HspQ is a small heat shock protein from Gammaproteobacteria. The site in question was a patch of strands and loops with a short stretch of helix alongside, which an 81-residue minibinder met with its third and fourth helices and its C-terminal tail. All structures and binding effects here came from computation rather than experiment.

Target sequence: MTDTIKARFGIGEIVQHNLFGYRGVIVDADAGFQGDEGWYNKNAPGNPSKSQPWYHLLVHGSVHHAYAAEINLVKDDTSDPVEHPELDYFFDTFIDGMYHRRRYSN

Starting binder: GEEEVIKKFEEKIKAAKNQKELAKVVKEMRKELKAYADALELFFRLVNVILAKFGKNLTAEVQKEFSKSPKELAKPGQIIP

A model of the two together, with the target as the first chain:
């Protein structure tokens, strides 16, 4: 049975970091922080709550991934595509400002 | 070492009288921290000092320098917060 925590964003959505301004596309989401404590203490400025959703991102214009707390993200208003070398590992199409993975489905 | 560079920039951040001065400090931090293997971690430690003094109410000029720093300081395979 899942907790009542509800994520604001989903896989394929483009978001912007509200402090650092980088853009990225969500490739995975955790209901709470799943990273290493050492990483959190060294790399999570402002000490965002571990008890909120945390998102895995492909960072636009780079080779990097990001792992960011929901409080630090806003929806990207531009709807511009994301440039990342791993993009095609996760998504097949870009429609109406969102990335999608085509699946064999009914 | 790393202790000295952190104290240096902590003092510069605390001495900055406005966000125009802060933007210059952030630019200097980015250039100097690049020499360290843990550059990104050192940068985020100093970001906490910035947030303690200025909060999240940062000007476009400071944010421009902020947006450059994680991408330039991150090493291959490193996860950006």
């Amino acid at each position: 049975m899942t907790d009542t925590i509800k994520a604001r964003f989903g896989i394929g959505e483009i978001v912007q970091h509200n402090l650092f301004g980088y853009r990225g596309v969500i490739v995975d989401a955790d209901a709470g922080f799943q990273g290493d404590e050492g990483w959190y203490n060294k790399n999570a400025p402002g000490n965002p709550s571990k008890s909120q959703p945390w998102y895995h991102l492909l960072v636009h214009g780079s080779v990097h991934h990001a792992y960011a707390a929901e409080i630090n993200l806003v929806k990207d208003d531009t709807s511009d595509p994301v440039e990342h070398p791993e993009l095609d590992y996760f998504f097949d199409t870009f429609i109406d400002g969102m990335y999608h993975r085509r699946r064999y489905s009914n | 070492g790393e202790e000295e560079v952190i104290k240096k920039f902590e003092e510069k951040i605390k001495a900055a009288k406005n966000q125009k001065e802060l933007a210059k400090v952030v630019k200097e931090m980015r250039k100097e921290l690049k020499a360290y293997a843990d550059a990104l971690e050192l940068f985020f430690r100093l970001v906490n000092v910035i947030l303690a003094k200025f909060g999240k109410n940062l000007t476009a000029e400071v944010q421009k320098e902020f947006s450059k720093s994680p991408k330039e300081l991150a090493k291959p395979g490193q996860i950006i917060p």

Trial 1 changed isoleucine 80 to phenylalanine in the binder's tail. The isoleucine lay against target Tyr22, His64 and Ala66, with backbone hydrogen bonds to His65 and Tyr67. In the model, the mutation greatly enhanced binding, and it became the baseline. The ring kept those contacts and reached target Val59, while binder Pro81 gained contacts with target His17 and Phe20. The larger side chain probably filled the pocket better without disturbing the backbone pairing.

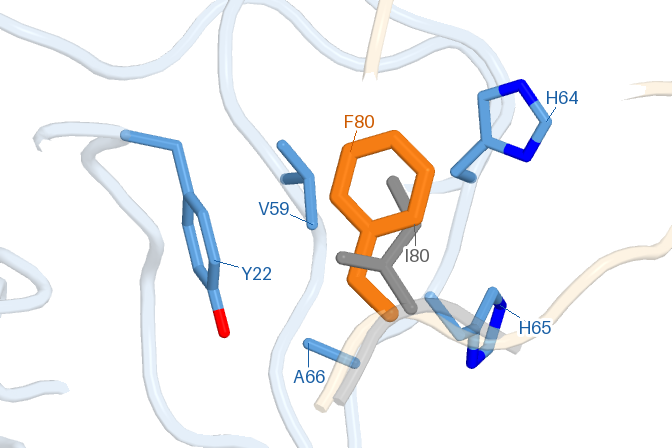
Isoleucine 80 to phenylalanine, with the old side chain gray, the new one orange, and target Tyr22, Val59, His64, His65 and Ala66 blue. The close-ups each come from a single predicted structure, whose polar contacts are dashed; the description keeps to bonds found in a majority of the models.

Trial 2 changed neighboring isoleucine 79 to proline. The isoleucine touched target Trp39, His65, Ala66 and Tyr67, and its backbone hydrogen-bonded to Trp39. This binder was predicted to bind far more weakly than the baseline. Proline only grazed Trp39 and His65, and binder Asn48 and Pro81 also lost contacts. In this background, its constrained ring may have kept the tail from settling.

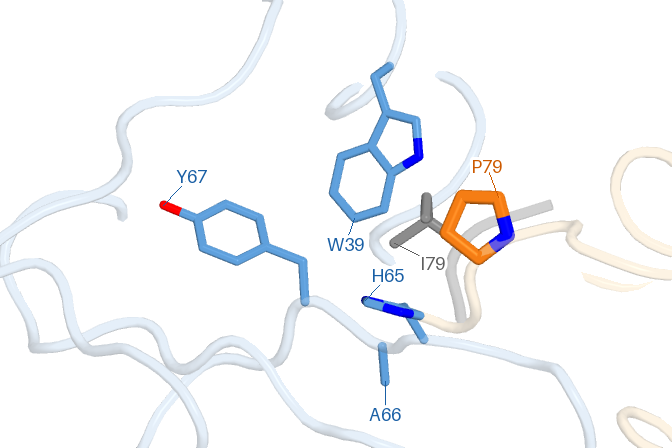
Isoleucine 79 to proline, beside target Trp39, His65, Ala66 and Tyr67.

Trial 3 changed glutamine 63 to methionine in helix 4, where the glutamine hydrogen-bonded to the backbone of target Asn18. The variant was expected to stick about as well as the baseline and was not kept. Methionine rested on target Leu19 instead, perhaps an even trade of a polar contact for a hydrophobic one.

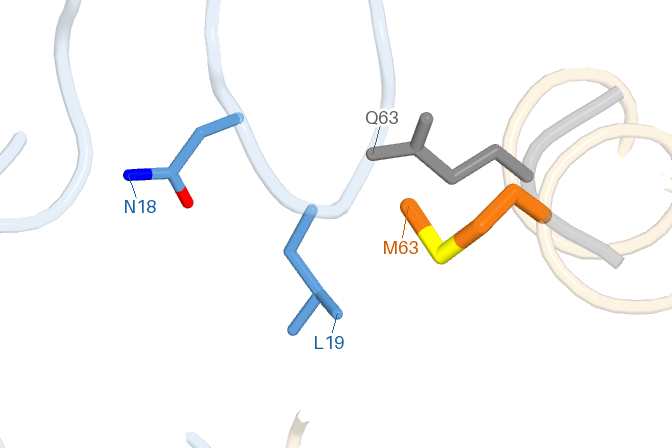
Glutamine 63 to methionine, near target Asn18 and Leu19.

Trial 4 combined lysine 56 to asparagine, glutamine 63 to tryptophan, serine 67 to phenylalanine and lysine 75 to glutamine. The original residues, respectively, bonded to target Asn72, bonded to Asn18, touched Gly21 and brushed His64. As modeled, the set impaired binding. Trp63 met target Leu19 and Gly21, and Phe67 covered target Phe20 through Tyr22, but both hydrogen bonds disappeared. Two bulky rings may have crowded this target loop, though no mutation was isolated.

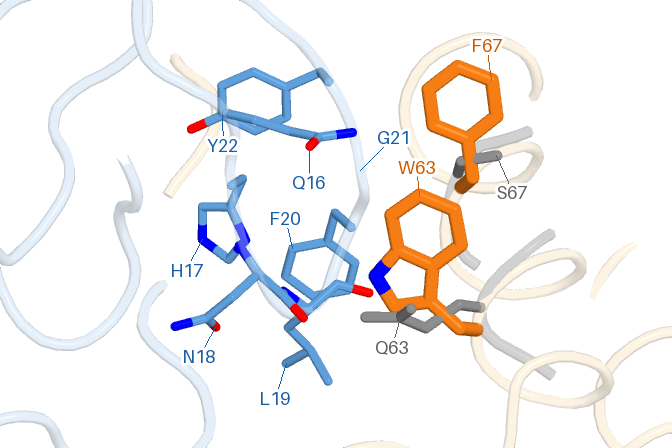
Glutamine 63 to tryptophan and serine 67 to phenylalanine, along target Gln16 through Tyr22.

Trial 5 changed the terminal proline 81 to glycine. Proline sat among target Phe20, Trp39, Asn43 and Pro45, with backbone bonds to His17 and Tyr22. Predicted binding was weaker than the baseline's. Glycine kept the Tyr22 bond and added one to Asn43, but the ring's packing was gone, and binder Ile79 no longer packed against target Trp39. An emptier, more flexible terminus was the likely cost.

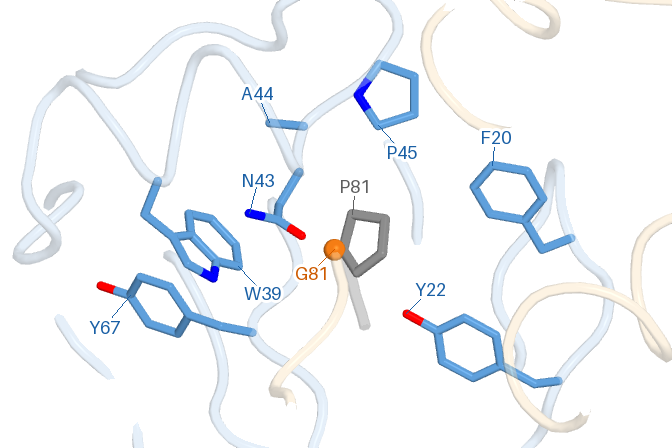
Proline 81 to glycine, among target Phe20, Tyr22, Trp39, Asn43 and Pro45.

Trial 6 changed phenylalanine 66 to tryptophan, serine 67 to glutamine, lysine 71 to glutamine and glycine 77 to tyrosine. On the target, the first two covered Leu19 through Gly21, the lysine bonded to the His60 backbone, and the glycine skimmed His64. The resulting binder was computed to hold less well than the baseline. Trp66 added a bond to the backbone of target Leu19, but the bonds to target His60 and Asn18 were lost, and the tyrosine found no lasting partner. Those losses plausibly outweighed the gain.

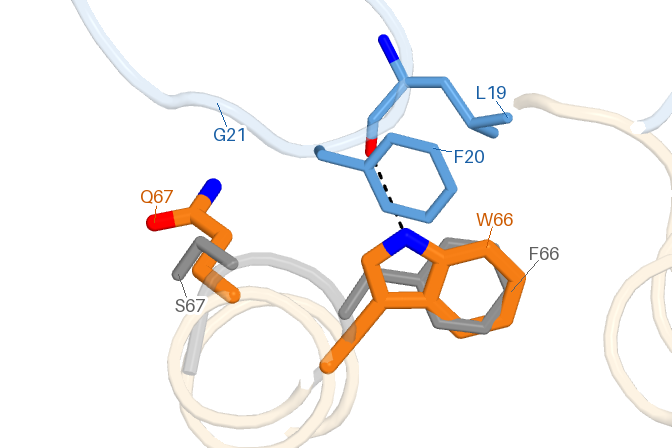
Phenylalanine 66 to tryptophan and serine 67 to glutamine, against target Leu19, Phe20 and Gly21.

Trial 7 paired proline 70 to leucine with isoleucine 79 to proline. Pro70, in helix 4, touched target Phe20, while Ile79 lay on target Trp39 and His65 through Tyr67. The pair appeared to enhance modeled binding and became the baseline. Leu70 reached both target Phe20 and Tyr22, binder Ser67 gained a backbone bond to Phe20, and Pro79 rested on target Trp39 alone. Since Pro79 by itself had done badly, leucine probably supplied the gain, through its reach and better fit to a helix, or made the proline easier to accommodate. It was never tested alone.

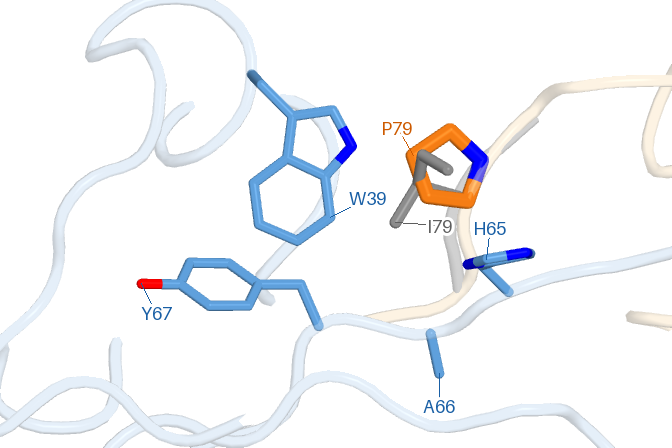
Isoleucine 79 to proline, with target Trp39, His65, Ala66 and Tyr67.

Trial 8 combined alanine 35 to glycine, lysine 75 to glutamate, glycine 77 to aspartate and proline 81 to glutamine. The alanine had no stable target contact, the next two brushed target His64, and the proline sat against target Phe20, Trp39, Asn43 and Pro45. Predicted binding roughly matched the baseline, which stayed. Gln81 hydrogen-bonded to target His17 and Asn72, and the Glu75 backbone to target His64. New polar contacts may have offset the lost proline packing.

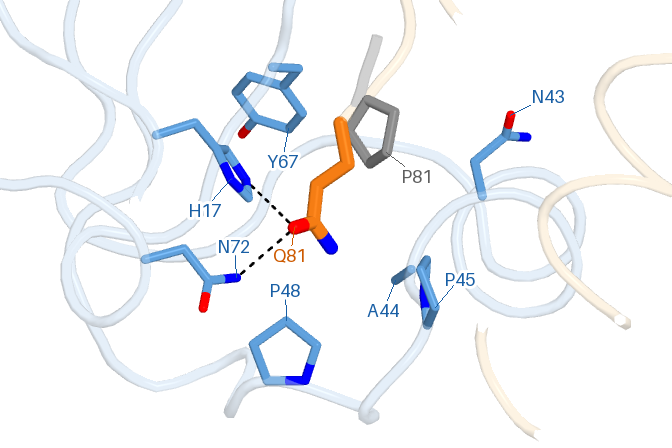
Proline 81 to glutamine, near target His17, Asn43, Pro45 and Asn72.

Trial 9 changed asparagine 48 to phenylalanine in helix 3. The asparagine touched target Pro45 and hydrogen-bonded to the Gly46 backbone. This variant was expected to stick less well than the baseline. The ring kept only the Pro45 contact, suggesting that this piece of target backbone was better served by a polar partner.

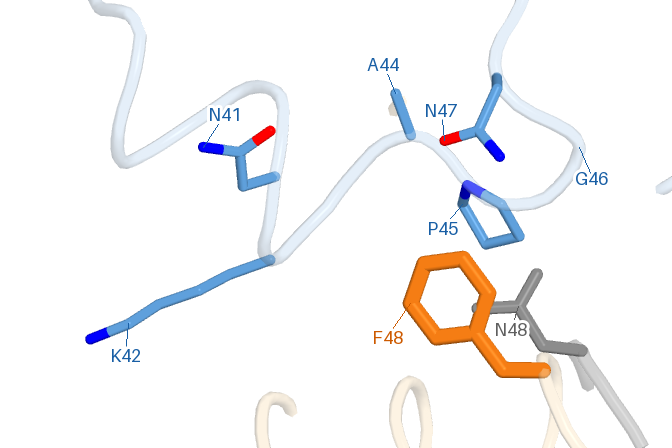
Asparagine 48 to phenylalanine, beside target Pro45 and Gly46.

Trial 10 changed lysine 56 to glycine, glutamine 63 to tyrosine, proline 79 to leucine and proline 81 to glutamine. The first two bonded to target Asn72 and Asn18, and both prolines touched target Trp39, with the terminal one also reaching Phe20, Asn43 and Pro45. Modeling indicated impaired binding. Leu79 recovered packing along target His65 through Tyr67, Gln81 bonded to target Asn72, and Tyr63 met target Leu19. However, the bonds to target Asn18 and His60 vanished, and binder Val47 left target Phe20. The tail's gains apparently did not cover the helices' losses.

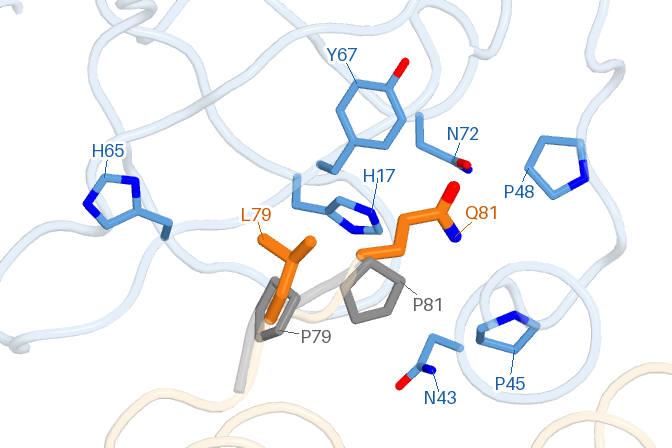
Proline 81 to glutamine and proline 79 to leucine, near target His17, His65, Tyr67 and Asn72.

Trial 11 changed glycine 1 to serine at the binder's N-terminus, which made no consistent contact with HspQ. Computed binding was about as strong as before, so the baseline stood. Serine found no partner either, which fit the outcome.

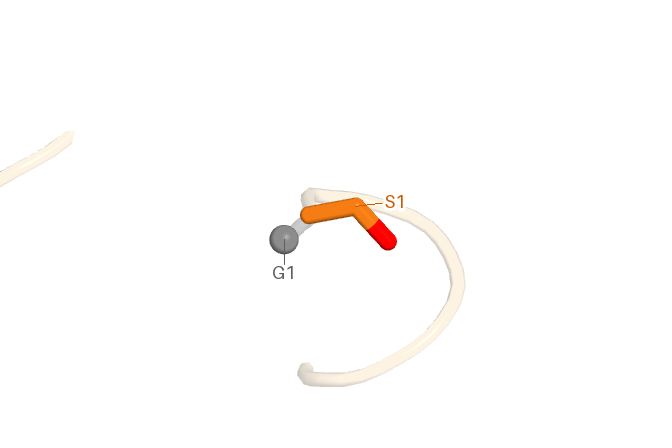
Glycine 1 to serine, with no target residue close enough to draw.

Trial 12 changed lysine 56 to aspartate in a binder loop, where the lysine hydrogen-bonded to target Asn72. The variant was predicted to hold about as well as the baseline and was not carried forward. Aspartate made no stable contact, so the lysine's bond probably contributed little, as is common for flexible surface side chains.

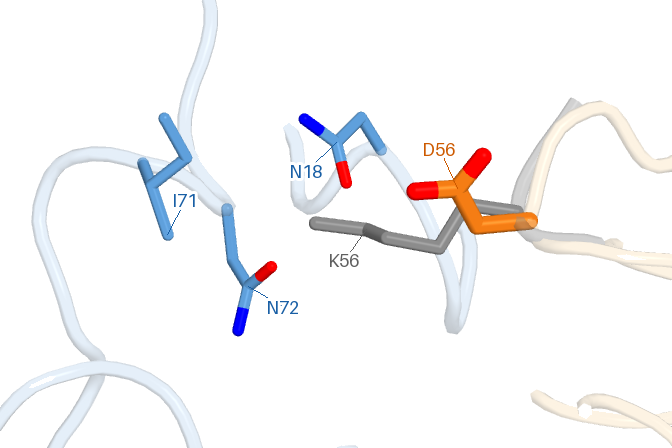
Lysine 56 to aspartate, near target Asn18, Ile71 and Asn72.

Trial 13 changed valine 47 to methionine and leucine 51 to asparagine in helix 3. Both touched target Pro45, with the valine also on Phe20 and the leucine on Leu19. In the model, the pair severely impaired binding. Methionine lay on Leu19 and Phe20, asparagine hardly reached Leu19, and binder positions 47, 48 and 51 all lost Pro45. Disruption of this hydrophobic patch was the likely cause, though the two mutations could not be separated.

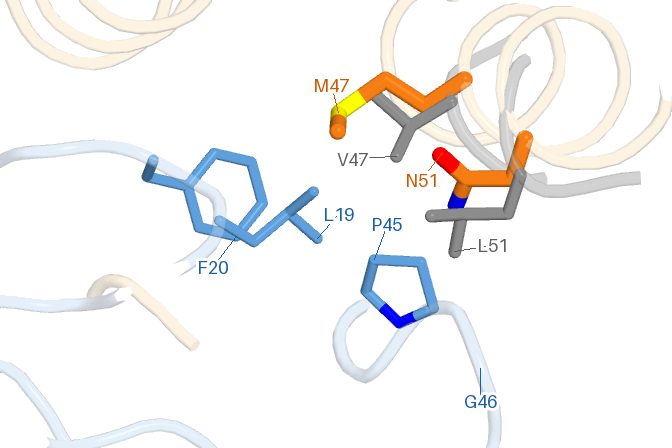
Valine 47 to methionine and leucine 51 to asparagine, facing target Leu19, Phe20, Pro45 and Gly46.

Trial 14 combined phenylalanine 43 to aspartate, phenylalanine 66 to tyrosine, leucine 70 to lysine and proline 81 to threonine. All four originals touched target Phe20, the first only lightly. This binder was predicted to bind far more weakly than the baseline. It could not be placed reliably on the target, so its contacts were unknown. Surrounding an aromatic ring with charged and polar groups plausibly undid the interface's hydrophobic center.

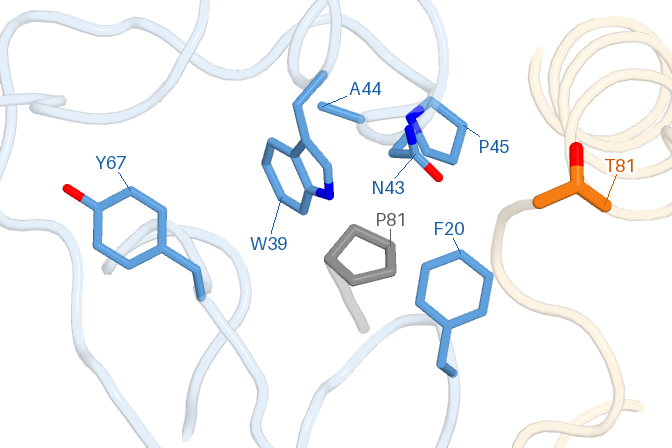
Proline 81 to threonine, with the variant laid onto the earlier design's pose, near target Phe20, Trp39, Asn43 and Pro45.

Trial 15 tested glutamine 63 to tryptophan alone, replacing the side chain that bonded to the backbone of target Asn18. The variant was expected to stick much less well than the baseline. Tryptophan lay against target Gln16 and Gly21, and both the Asn18 bond and the backbone bond between binder Ser67 and target Phe20 disappeared. Because methionine had given up the Asn18 bond at no evident cost, the ring's bulk seemed the likelier problem.

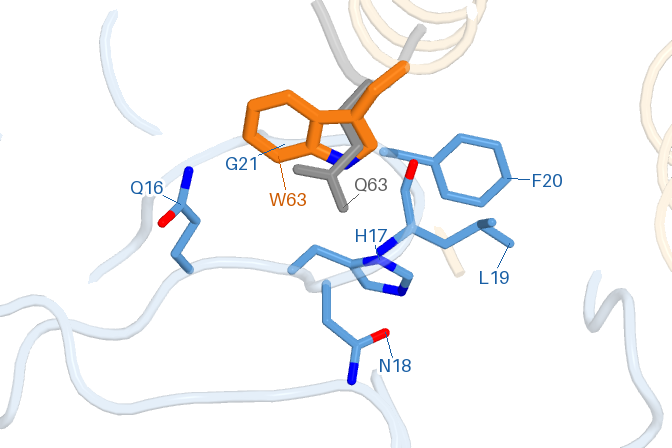
Glutamine 63 to tryptophan, along target Gln16 through Gly21.

Trial 16 combined glycine 1 to serine, lysine 31 to glutamate, alanine 37 to lysine and leucine 58 to phenylalanine. Only the leucine, in a loop, had a stable target contact, with Leu19. The set enhanced modeled binding, and all four entered the baseline. Phe58 stayed on Leu19, joined by binder Lys56, while binder Leu51 and Phe66 left it. Binder Gln63 and Lys71 gained contacts with target Gly21 and Ser62, respectively. The ring may have reseated the binder slightly, but the contacts did not settle the cause, and the charge changes could also have mattered.

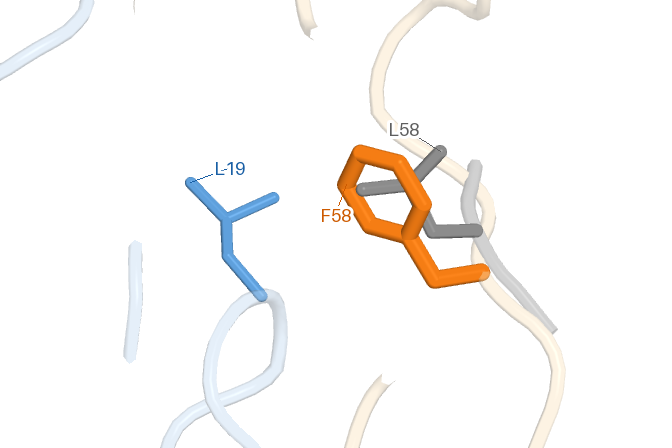
Leucine 58 to phenylalanine, beside target Leu19.

Trial 17 changed phenylalanine 66 to leucine in helix 4, where the ring lay against target Phe20. Predicted binding fell below the baseline's. Leucine only skimmed target Leu19 and Phe20, and binder Lys71 lost its contacts with target Ser62 and His64. Although binder Phe43 and Leu51 regained some packing, the smaller side chain apparently could not replace the aromatic contact.

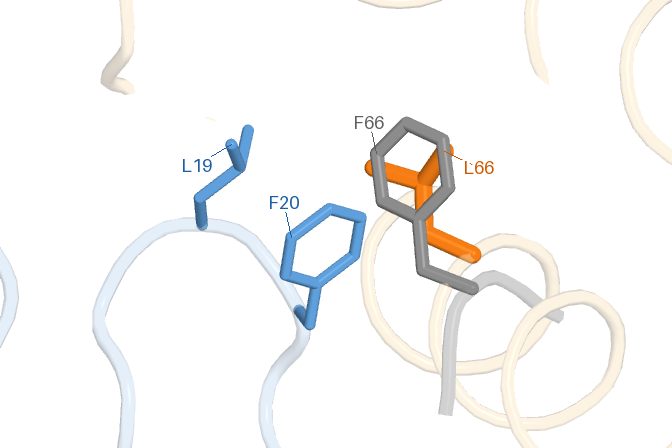
Phenylalanine 66 to leucine, facing target Leu19 and Phe20.

The best design was therefore the one from trial 16, with a confidently modeled interface and far better predicted binding than the start. It carried Phe80 from trial 1, Leu70 and Pro79 from trial 7, and Ser1, Glu31, Lys37 and Phe58 from trial 16.

Final binder: SEEEVIKKFEEKIKAAKNQKELAKVVKEMREELKAYKDALELFFRLVNVILAKFGKNFTAEVQKEFSKSLKELAKPGQPFP

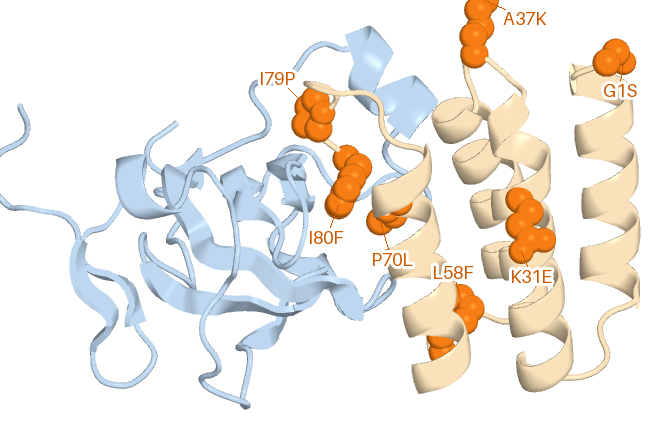
The whole final complex, with the target pale blue, the binder pale orange and side chains that differ from the start as orange spheres.

Overall, the predictions favored a hydrophobic cover over target Leu19, Phe20, Tyr22 and Pro45, supplied by binder Phe44, Val47, Leu51, Phe58, Phe66 and Leu70, with phenylalanine preferred to leucine at 66. In the tail, they favored an aromatic ring at 80, reaching target Val59 while its backbone paired with target His65 and Tyr67. Proline suited position 81, although glutamine was tolerated in one combination, and proline at 79 was acceptable only alongside Leu70. Around the edge, the favored designs offered polar side chains to the target's backbone, with binder Asn48 meeting Gly46 and binder Lys71 meeting His60, and kept a slender residue at 63, where glutamine and methionine did about equally well.

The predictions argued against tryptophan at binder position 63, phenylalanine at 48, glycine at 81, and combinations that put polar or charged groups into the hydrophobic cover. A new contact was worth little if the rest of the interface had to give way for it.